Designing a nanobody against a Drosophila Kunitz domain protein

The target is a BPTI/Kunitz inhibitor domain-containing protein from Drosophila, possibly just one domain of it. The site is a short helical stretch and its neighbouring loops.

Target sequence: MKFLLTLVCLALYVAHSQAQNVCVGRPVFQVCTGGRDEGNNNIFTCRFTAMNEMWWYESGARRCNRMSYRGCGGNNNRYCSQADCQQKCRR

Starting nanobody: QVQLQESGGGLVQAGGSLRLSCAASGTLSSYFNIGWYRQAPGKERELVAGITSDGGTAYADSVKSRFTISRDNAKNTVYLQMNSLKPEDTAVYYCAARLKSNLRIFYWGQGTQVTVSS

Backbone model:
């Protein structure tokens, strides 16, 4: 029983690791200003670069916040993870 | 749930061609848009080409006219024909299935290395 539960837990962990978000929406140059900008989906290619979770720095609150990125455009205040946003902007 | 396996990568001289395949286990059905993405060392993963379930295609500007994406629904396979390859095309190529009804759901393949020499 416990051995089977351990194997099931390990399998679930592996499946979860494979489902990690891989970021395709990161700007080449990033800043900690400009506010929230979710971009747009104005052209067909945007549906292939949209990201369900990106992060932006709110300078007034000194906080990184989650947003969905629509795939195209937007400003350079956009990060692939909370940790990256915090490391770059929360100083 | 969809599992994806890329194949067809390898070493090729500049100007050469390769055909990548993305074979799906499970249903590669009308519920998914499929894309090819690539990642060179030290760079972010970027879109190369995408195909919707109804056959619409999109290409990155850097590969337009050189690469062609296609799908064979009977074989549950998406192909990327890569012609006129350049050294800057060197990367690990990944296919990904993306659920049309919920863009938060990504299924990624393990990747296949493409190396374009000289």
């Amino acid at each position: 029983m416990k051995f089977l539960l351990t194997l099931v837990c390990l399998a679930l962990y592996v499946a979860h690791s494979q489902a990690q978000n891989v970021c395709v929406g990161r700007p080449v140059f990033q800043v900690c200003t400009g506010g929230r900008d979710e971009g747009n989906n104005n052209i067909f290619t945007c549906r292939f670069t949209a990201m369900n979770e990106m992060w932006w720095y709110e300078s007034g609150a000194r906080r990184c916040n989650r947003m969905s990125y629509r795939g195209c455009g937007g400003n350079n205040n956009r990060y692939c993870s909370q940790a990256d946003c915090q490391q770059k902007c929360r100083r | 749930q969809v599992q994806l396996q890329e194949s067809g990568g390898g070493l090729v001289q500049a100007g050469g061609s390769l055909r990548l395949s993305c074979a799906a286990s499970g249903t590669l059905s009308s519920y998914f848009n499929i894309g090819w993405y690539r990642q060179a060392p030290g760079k972010e993963r970027e879109l190369v080409a995408g195909i919707t379930s109804d056959g619409g295609t999109a290409y990155a500007d850097s590969v337009k006219s050189r690469f062609t994406i296609s799908r064979d629904n009977a074989k549950n396979t998406v192909y990327l024909q890569m012609n006129s390859l350049k050294p800057e095309d060197t990367a690990v190529y990944y296919c990904a299935a993306r659920l049309k009804s919920n863009l938060r759901i990504f299924y990624w393949g393990q990747g296949t290395q493409v190396t374009v020499s000289s």

All structures and outcomes here are computed predictions, and none comes from an experiment. Numbering is sequential along each chain, not by an antibody scheme.

The target's helical stretch presents Phe44, Thr45, Arg47, Phe48 and Thr49, and its loops add Val22, Cys23, Val24, Arg26, Ala50, Met51 and Asn52. Each trial swaps residues in the template, the best nanobody so far, either in its binding loops (CDRs) or its framework.

Trial 1. Problem: What happens on swapping CDR3's Arg98 to Tyr? Solution: The variant ranks far lower. Arg98 hydrogen-bonds to the backbone of target Arg47 and Ala50, whereas with Tyr the model cannot place the nanobody reliably. Arginine's flexible, donor-rich side chain probably suits this backbone better than a ring does.

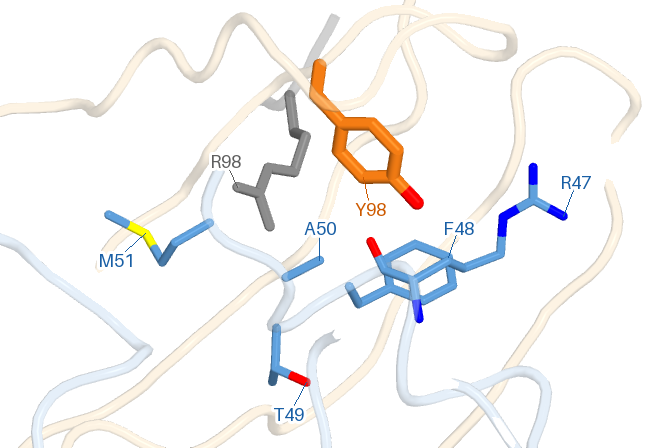
Arg98 to Tyr near target Arg47, Phe48 and Ala50, with the old side chain gray, the new one orange and the target blue. Here and below, any dashes link polar atoms that lie close in one sampled model; the text follows the consensus of the predictions, so the two can differ.

Trial 2. Problem: How does Gly50 to Tyr, in CDR2, fare? Solution: It is much less likely to bind, by the model. Gly50 only grazes target Phe48, and the variant finds no dependable pose. Having no side chain, glycine may leave room that the target's ring needs.

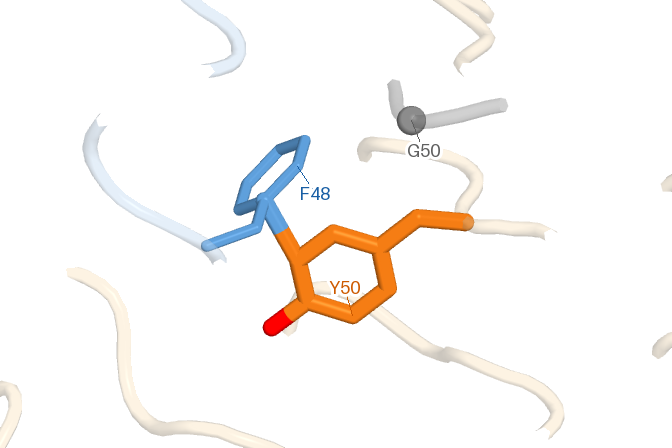
Gly50 to Tyr beside target Phe48.

Trial 3. Problem: What about Arg98 to Trp? Solution: This is a far poorer predicted binder, with no settled pose. Tryptophan's rigid ring has a single donor and presumably cannot reproduce arginine's bonds to the backbone of target Arg47 and Ala50.

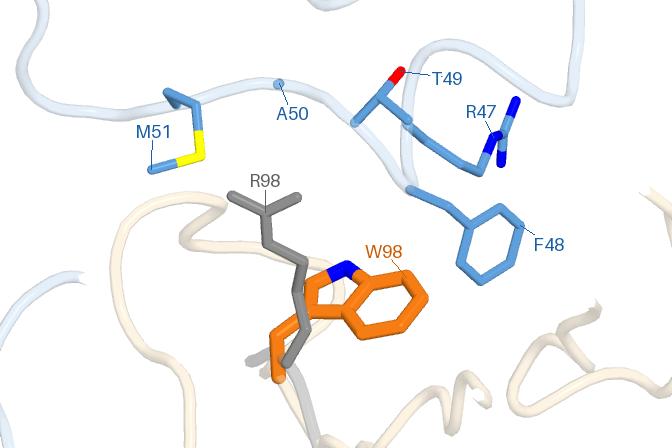
Arg98 to Trp, laid onto the template's pose, near target Arg47, Phe48 and Ala50.

Trial 4. Problem: How does Gly50 to Asn compare with the template? Solution: It ranks far lower, and its placement is uncertain. A modest polar side chain fares like a large aromatic one, suggesting little spare room beside target Phe48.

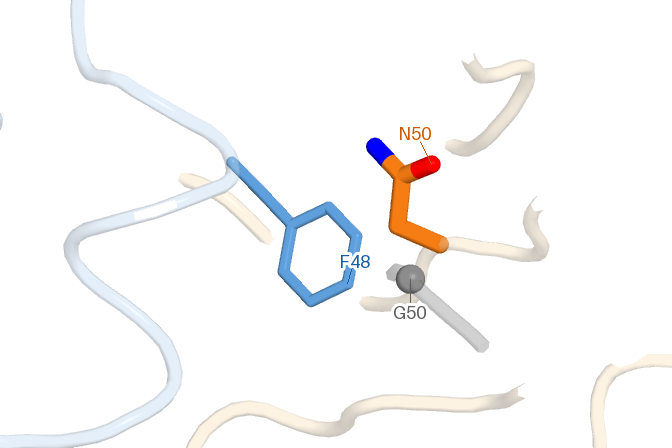
Gly50 to Asn beside target Phe48.

Trial 5. Problem: What follows from Thr52 to Ser with Ala58 to Leu, both in CDR2? Solution: The pair ranks far lower. Both original residues rest against target Phe44 and Phe48, and Ala58 also meets target Thr45, but the variant has no reliable pose. Serine removes a methyl group and leucine adds bulk, so either could spoil the fit.

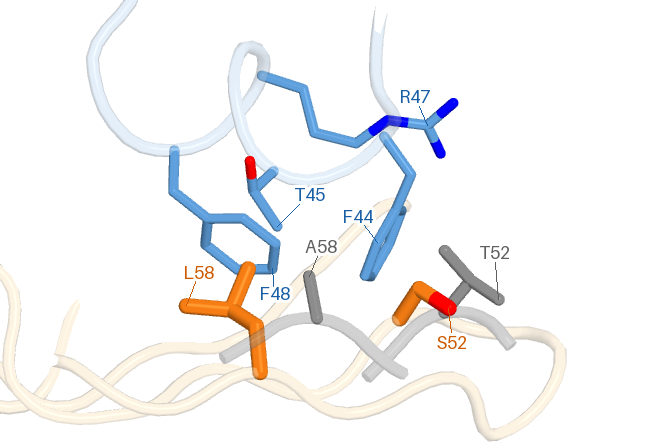
Thr52 to Ser and Ala58 to Leu near target Phe44, Thr45 and Phe48.

Trial 6. Problem: What does Asn33 to Asp do in CDR1? Solution: It gives a better predicted binder, which becomes the template. Asp33 keeps asparagine's contact with target Phe48 and adds a salt bridge to target Arg47. The nanobody's Thr52 now meets that arginine too, and its Arg98 meets target Phe48. Closer engagement of the target's arginine plausibly explains the gain.

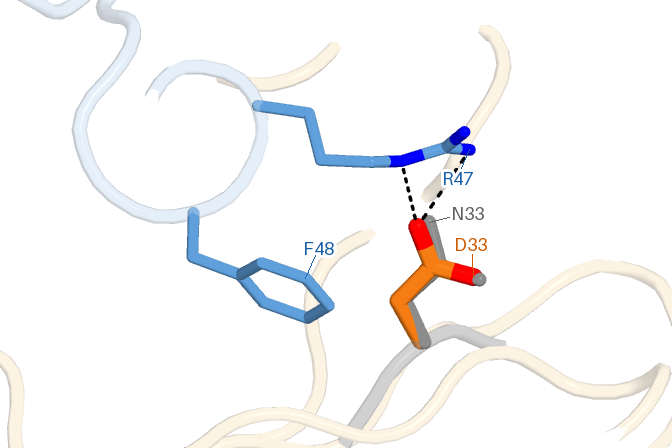
Asn33 to Asp near target Arg47 and Phe48, with the old binder laid onto the new pose.

Trial 7. Problem: Where does Phe32 to Tyr, in CDR1, rank? Solution: It is about level, so the template stays. Neither ring touches the target consistently, leaving the added hydroxyl without a partner there. Framework Glu44 loses contact with target Val28, at little apparent cost.

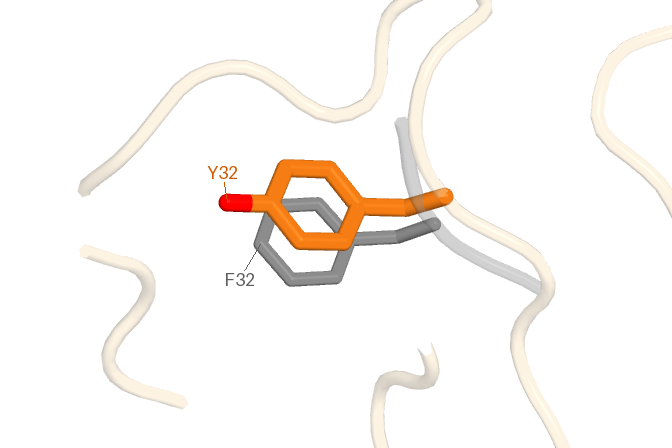
Phe32 to Tyr, with no target residue near enough to draw.

Trial 8. Problem: What is the effect of Arg98 to Glu? Solution: By the model, binding becomes much less likely. Arg98 bonds to the target backbone and leans on target Phe48, while the variant cannot be placed with confidence. Glutamate's carboxylate offers no donors and would probably repel backbone carbonyl oxygens.

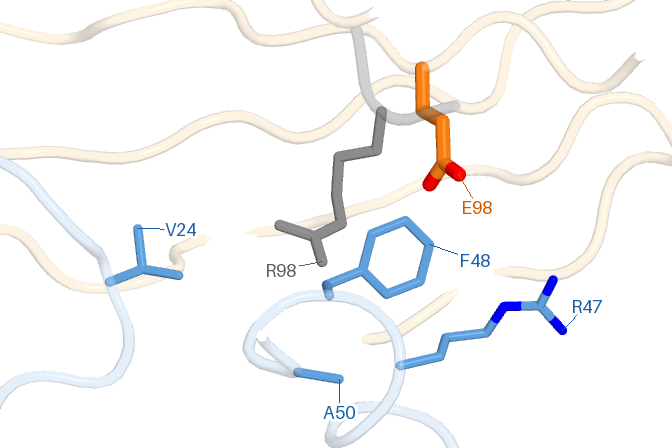
Arg98 to Glu, laid onto the template's pose, near target Arg47, Phe48 and Ala50.

Trial 9. Problem: How do Ile34 to Val in CDR1 and Thr57 to Phe in CDR2 fare together? Solution: They rank lower. Before and after, these positions merely brush target Phe48 and Phe44, respectively. The nanobody's Thr52 gains contact with target Phe48 as Arg98 loses it, and Glu44 leaves target Val28. These small changes do not single out either swap.

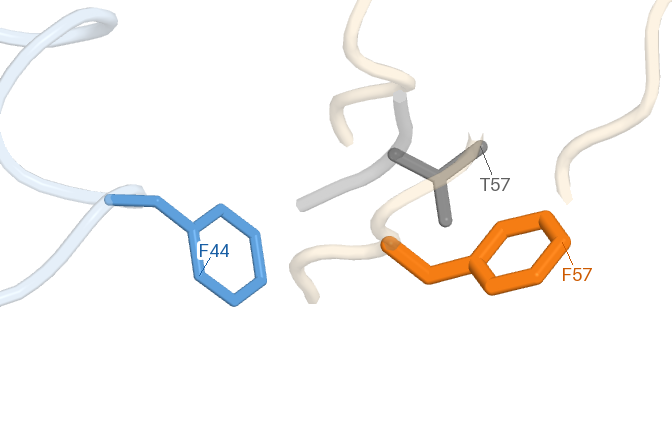
Thr57 to Phe beside target Phe44.

Trial 10. Problem: What comes of Arg98 to Tyr with Arg104 to Leu, both in CDR3? Solution: The result is a poorer predicted binder. Tyr98 lies against target Arg47 and Phe48 without arginine's backbone bonds. Leu104 keeps contact with target Asn52 and adds target Ala50 and Met51. The pose moves, and CDR2 loses some packing. The new nonpolar contacts seem not to repay these losses.

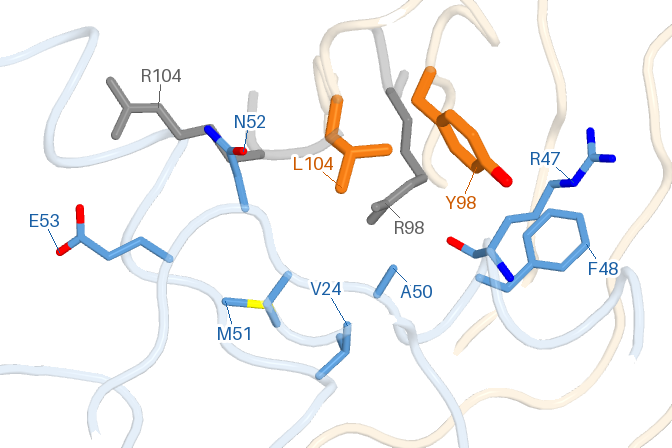
Arg98 to Tyr and Arg104 to Leu near target Arg47, Phe48, Ala50, Met51 and Asn52.

Trial 11. Problem: And Arg98 to Ile with Tyr107 to Ile, also in CDR3? Solution: This variant ranks lower. In an altered pose, Ile98 still touches target Phe48 but cannot hydrogen-bond through its side chain. Position 107 has no lasting target contact either way. The missing bonds are a plausible cause, though the second swap may contribute.

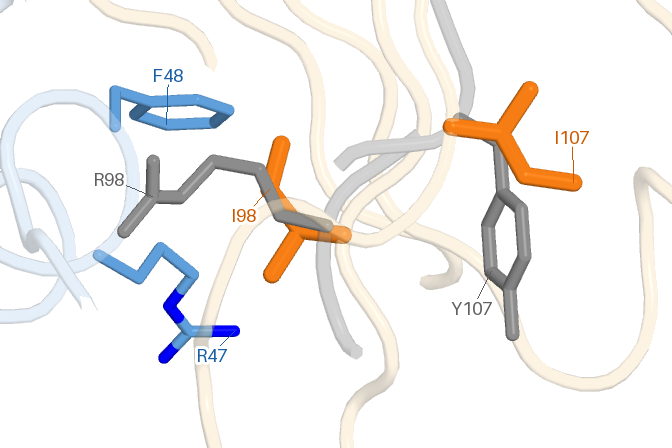
Arg98 to Ile and Tyr107 to Ile, with target Arg47 and Phe48 and the old binder laid onto the new pose.

Trial 12. Problem: What results from Phe32 to Tyr with CDR3's Phe106 to Arg? Solution: The pair is more likely to bind, by the model, and both swaps enter the template. Phe106 rests on target Met51, whereas Arg106 hydrogen-bonds to the backbone of target Arg47 and Ala50. As the pose shifts, Tyr32 grazes target Arg47, and Arg98 gives up target Phe48 and Ala50. Since Tyr32 alone makes little difference in trial 7, Arg106 probably drives the gain, though the two may cooperate.

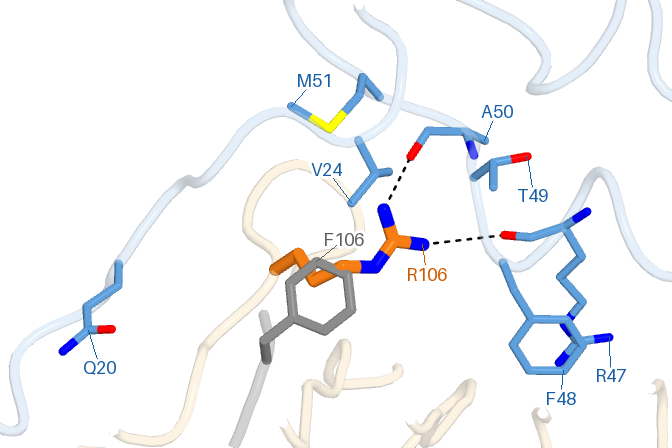
Phe106 to Arg near target Arg47, Ala50 and Met51.

Trial 13. Problem: How does Ile34 to Val with Arg106 to Lys compare? Solution: It ranks far lower. Val34 skims target Phe48 just as isoleucine does, but Lys106 holds no persistent target contact. Lysine keeps the charge without arginine's broad array of donors, so bonding geometry may matter more than charge. A share for Val34 cannot be excluded.

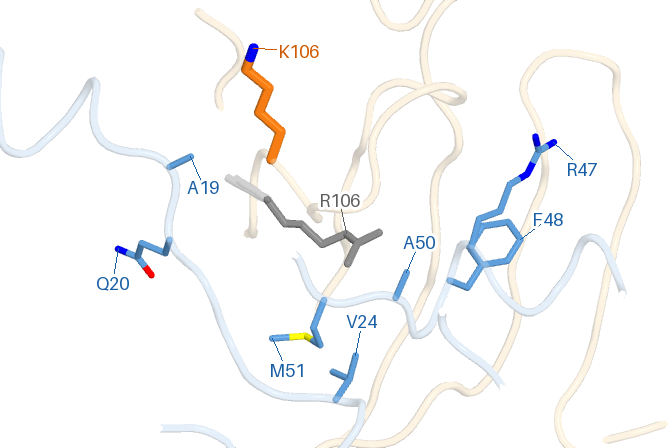
Arg106 to Lys near target Arg47, Phe48 and Ala50.

Trial 14. Problem: What does Thr52 to Leu do? Solution: It makes a poorer predicted binder. Leucine keeps threonine's contacts with target Phe44 and Arg47 and adds target Phe48, but the nanobody's Ala58 loses that ring. The larger side chain may disturb a close fit.

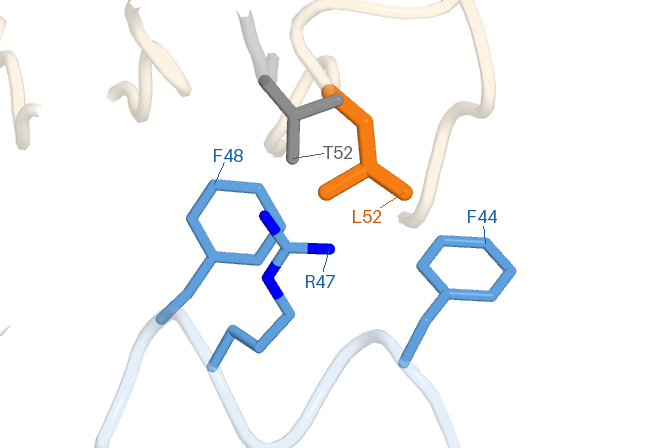
Thr52 to Leu near target Phe44, Arg47 and Phe48.

Trial 15. Problem: What happens with Tyr107 to Pro? Solution: The design ranks lower. Tyr107 now touches target Ala19, which proline does not. Arg106 also loses its bonds to the target backbone, and framework Tyr37 stops packing against target Phe48. Proline's constrained backbone may pull the neighbouring arginine out of position.

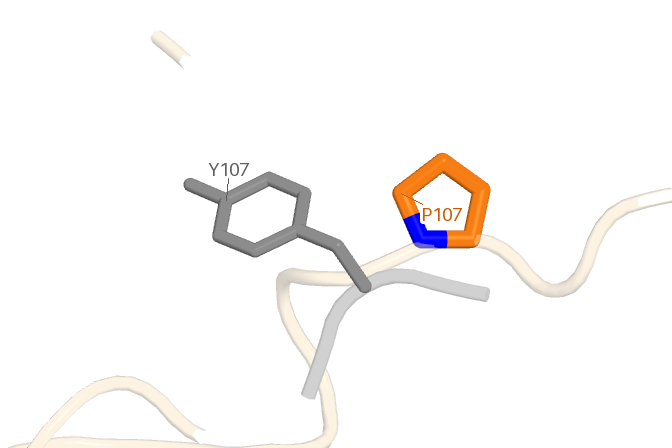
Tyr107 to Pro, with the old binder laid onto the new pose and no target residue near enough to draw.

Trial 16. Problem: How does Gly50 to Tyr fare in the current template? Solution: It is much less likely to bind, by the model. Glycine's light touch on target Phe48 again gives way to an uncertain pose, consistent with the same shortage of space.

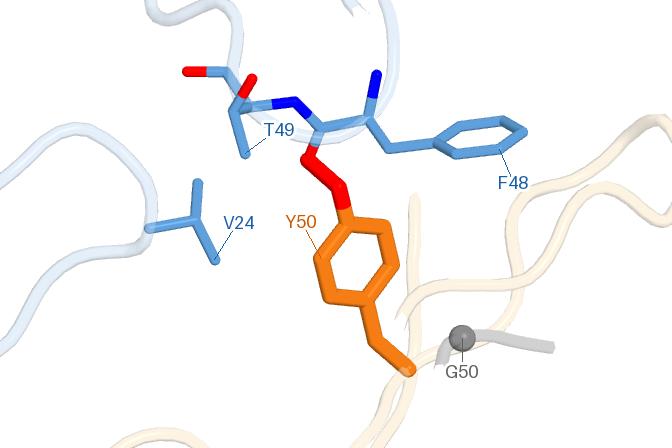
Gly50 to Tyr near target Val24, Phe48 and Thr49.

Trial 17. Problem: What about Leu103 to Val, in CDR3? Solution: The variant ranks higher and becomes the template. Neither residue keeps regular contact with the target, so the contacts do not explain this result.

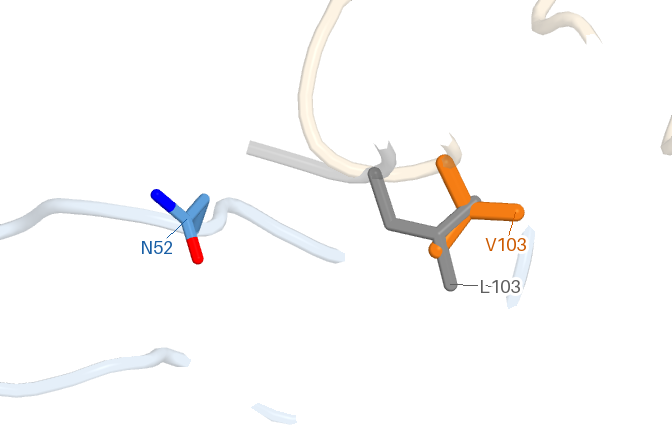
Leu103 to Val near target Asn52.

Trial 18. Problem: What is the effect of Asp33 to Thr? Solution: The ranking is essentially unchanged, and Asp33 stays. Threonine gives up the salt bridge but packs against target Arg47 and Phe48. The nanobody's Tyr32 loses a hydrogen bond to target Arg47, and Thr52 loses contact with it. In exchange, Arg106 gains a bond to the backbone of target Phe48, and Arg98 no longer sits close to target Arg47's like charge. These changes appear to balance, so the salt bridge seems replaceable here.

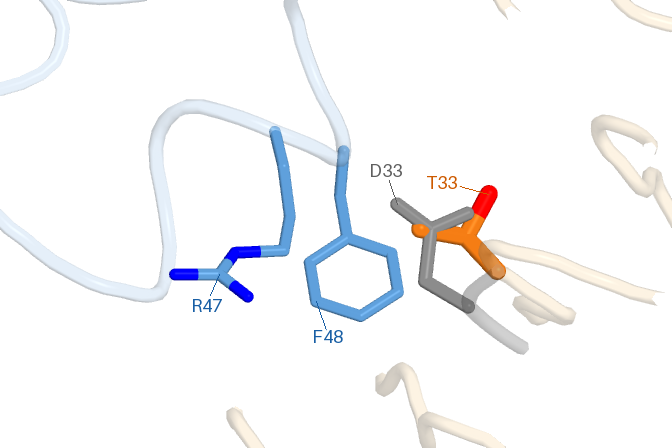
Asp33 to Thr near target Arg47 and Phe48.

The best design carries Phe32 to Tyr, Asn33 to Asp, Leu103 to Val and Phe106 to Arg. It is a far better predicted binder than the start, with moderate confidence in its interface.

Final nanobody: QVQLQESGGGLVQAGGSLRLSCAASGTLSSYYDIGWYRQAPGKERELVAGITSDGGTAYADSVKSRFTISRDNAKNTVYLQMNSLKPEDTAVYYCAARLKSNVRIRYWGQGTQVTVSS

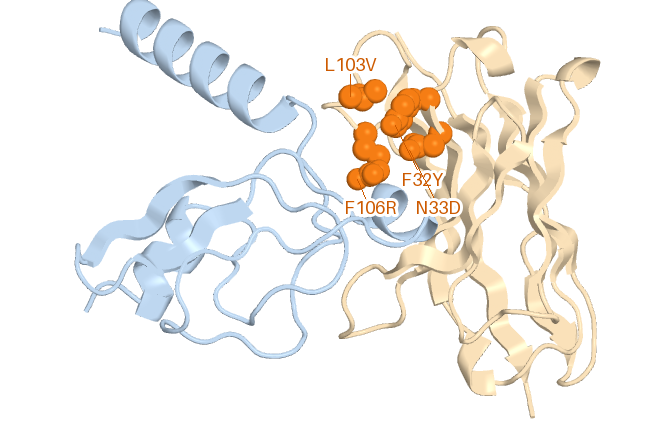
The final complex, with the target pale blue, the nanobody pale orange and the changed side chains as orange spheres.

The predictions favor arginines at nanobody positions 98 and 106, donating hydrogen bonds to the target backbone at Arg47 and Ala50. They also favor Asp or Thr at nanobody position 33 to engage target Arg47's side chain, which Tyr32 hydrogen-bonds in the best design. Around target Phe44 and Phe48, they prefer the nanobody's compact Gly50, Thr52 and Ala58.

The framework supplies the rest of the modelled grip, though no trial varies it. Its Tyr37 and Leu47 flank target Phe48, Arg45 meets target Val22, Trp108 covers target Val22 and Val24, and Glu44 pairs with target Arg26. The predictions argue against a side chain at nanobody position 50, extra bulk at 52, replacing either backbone-bonding arginine, and proline at 107.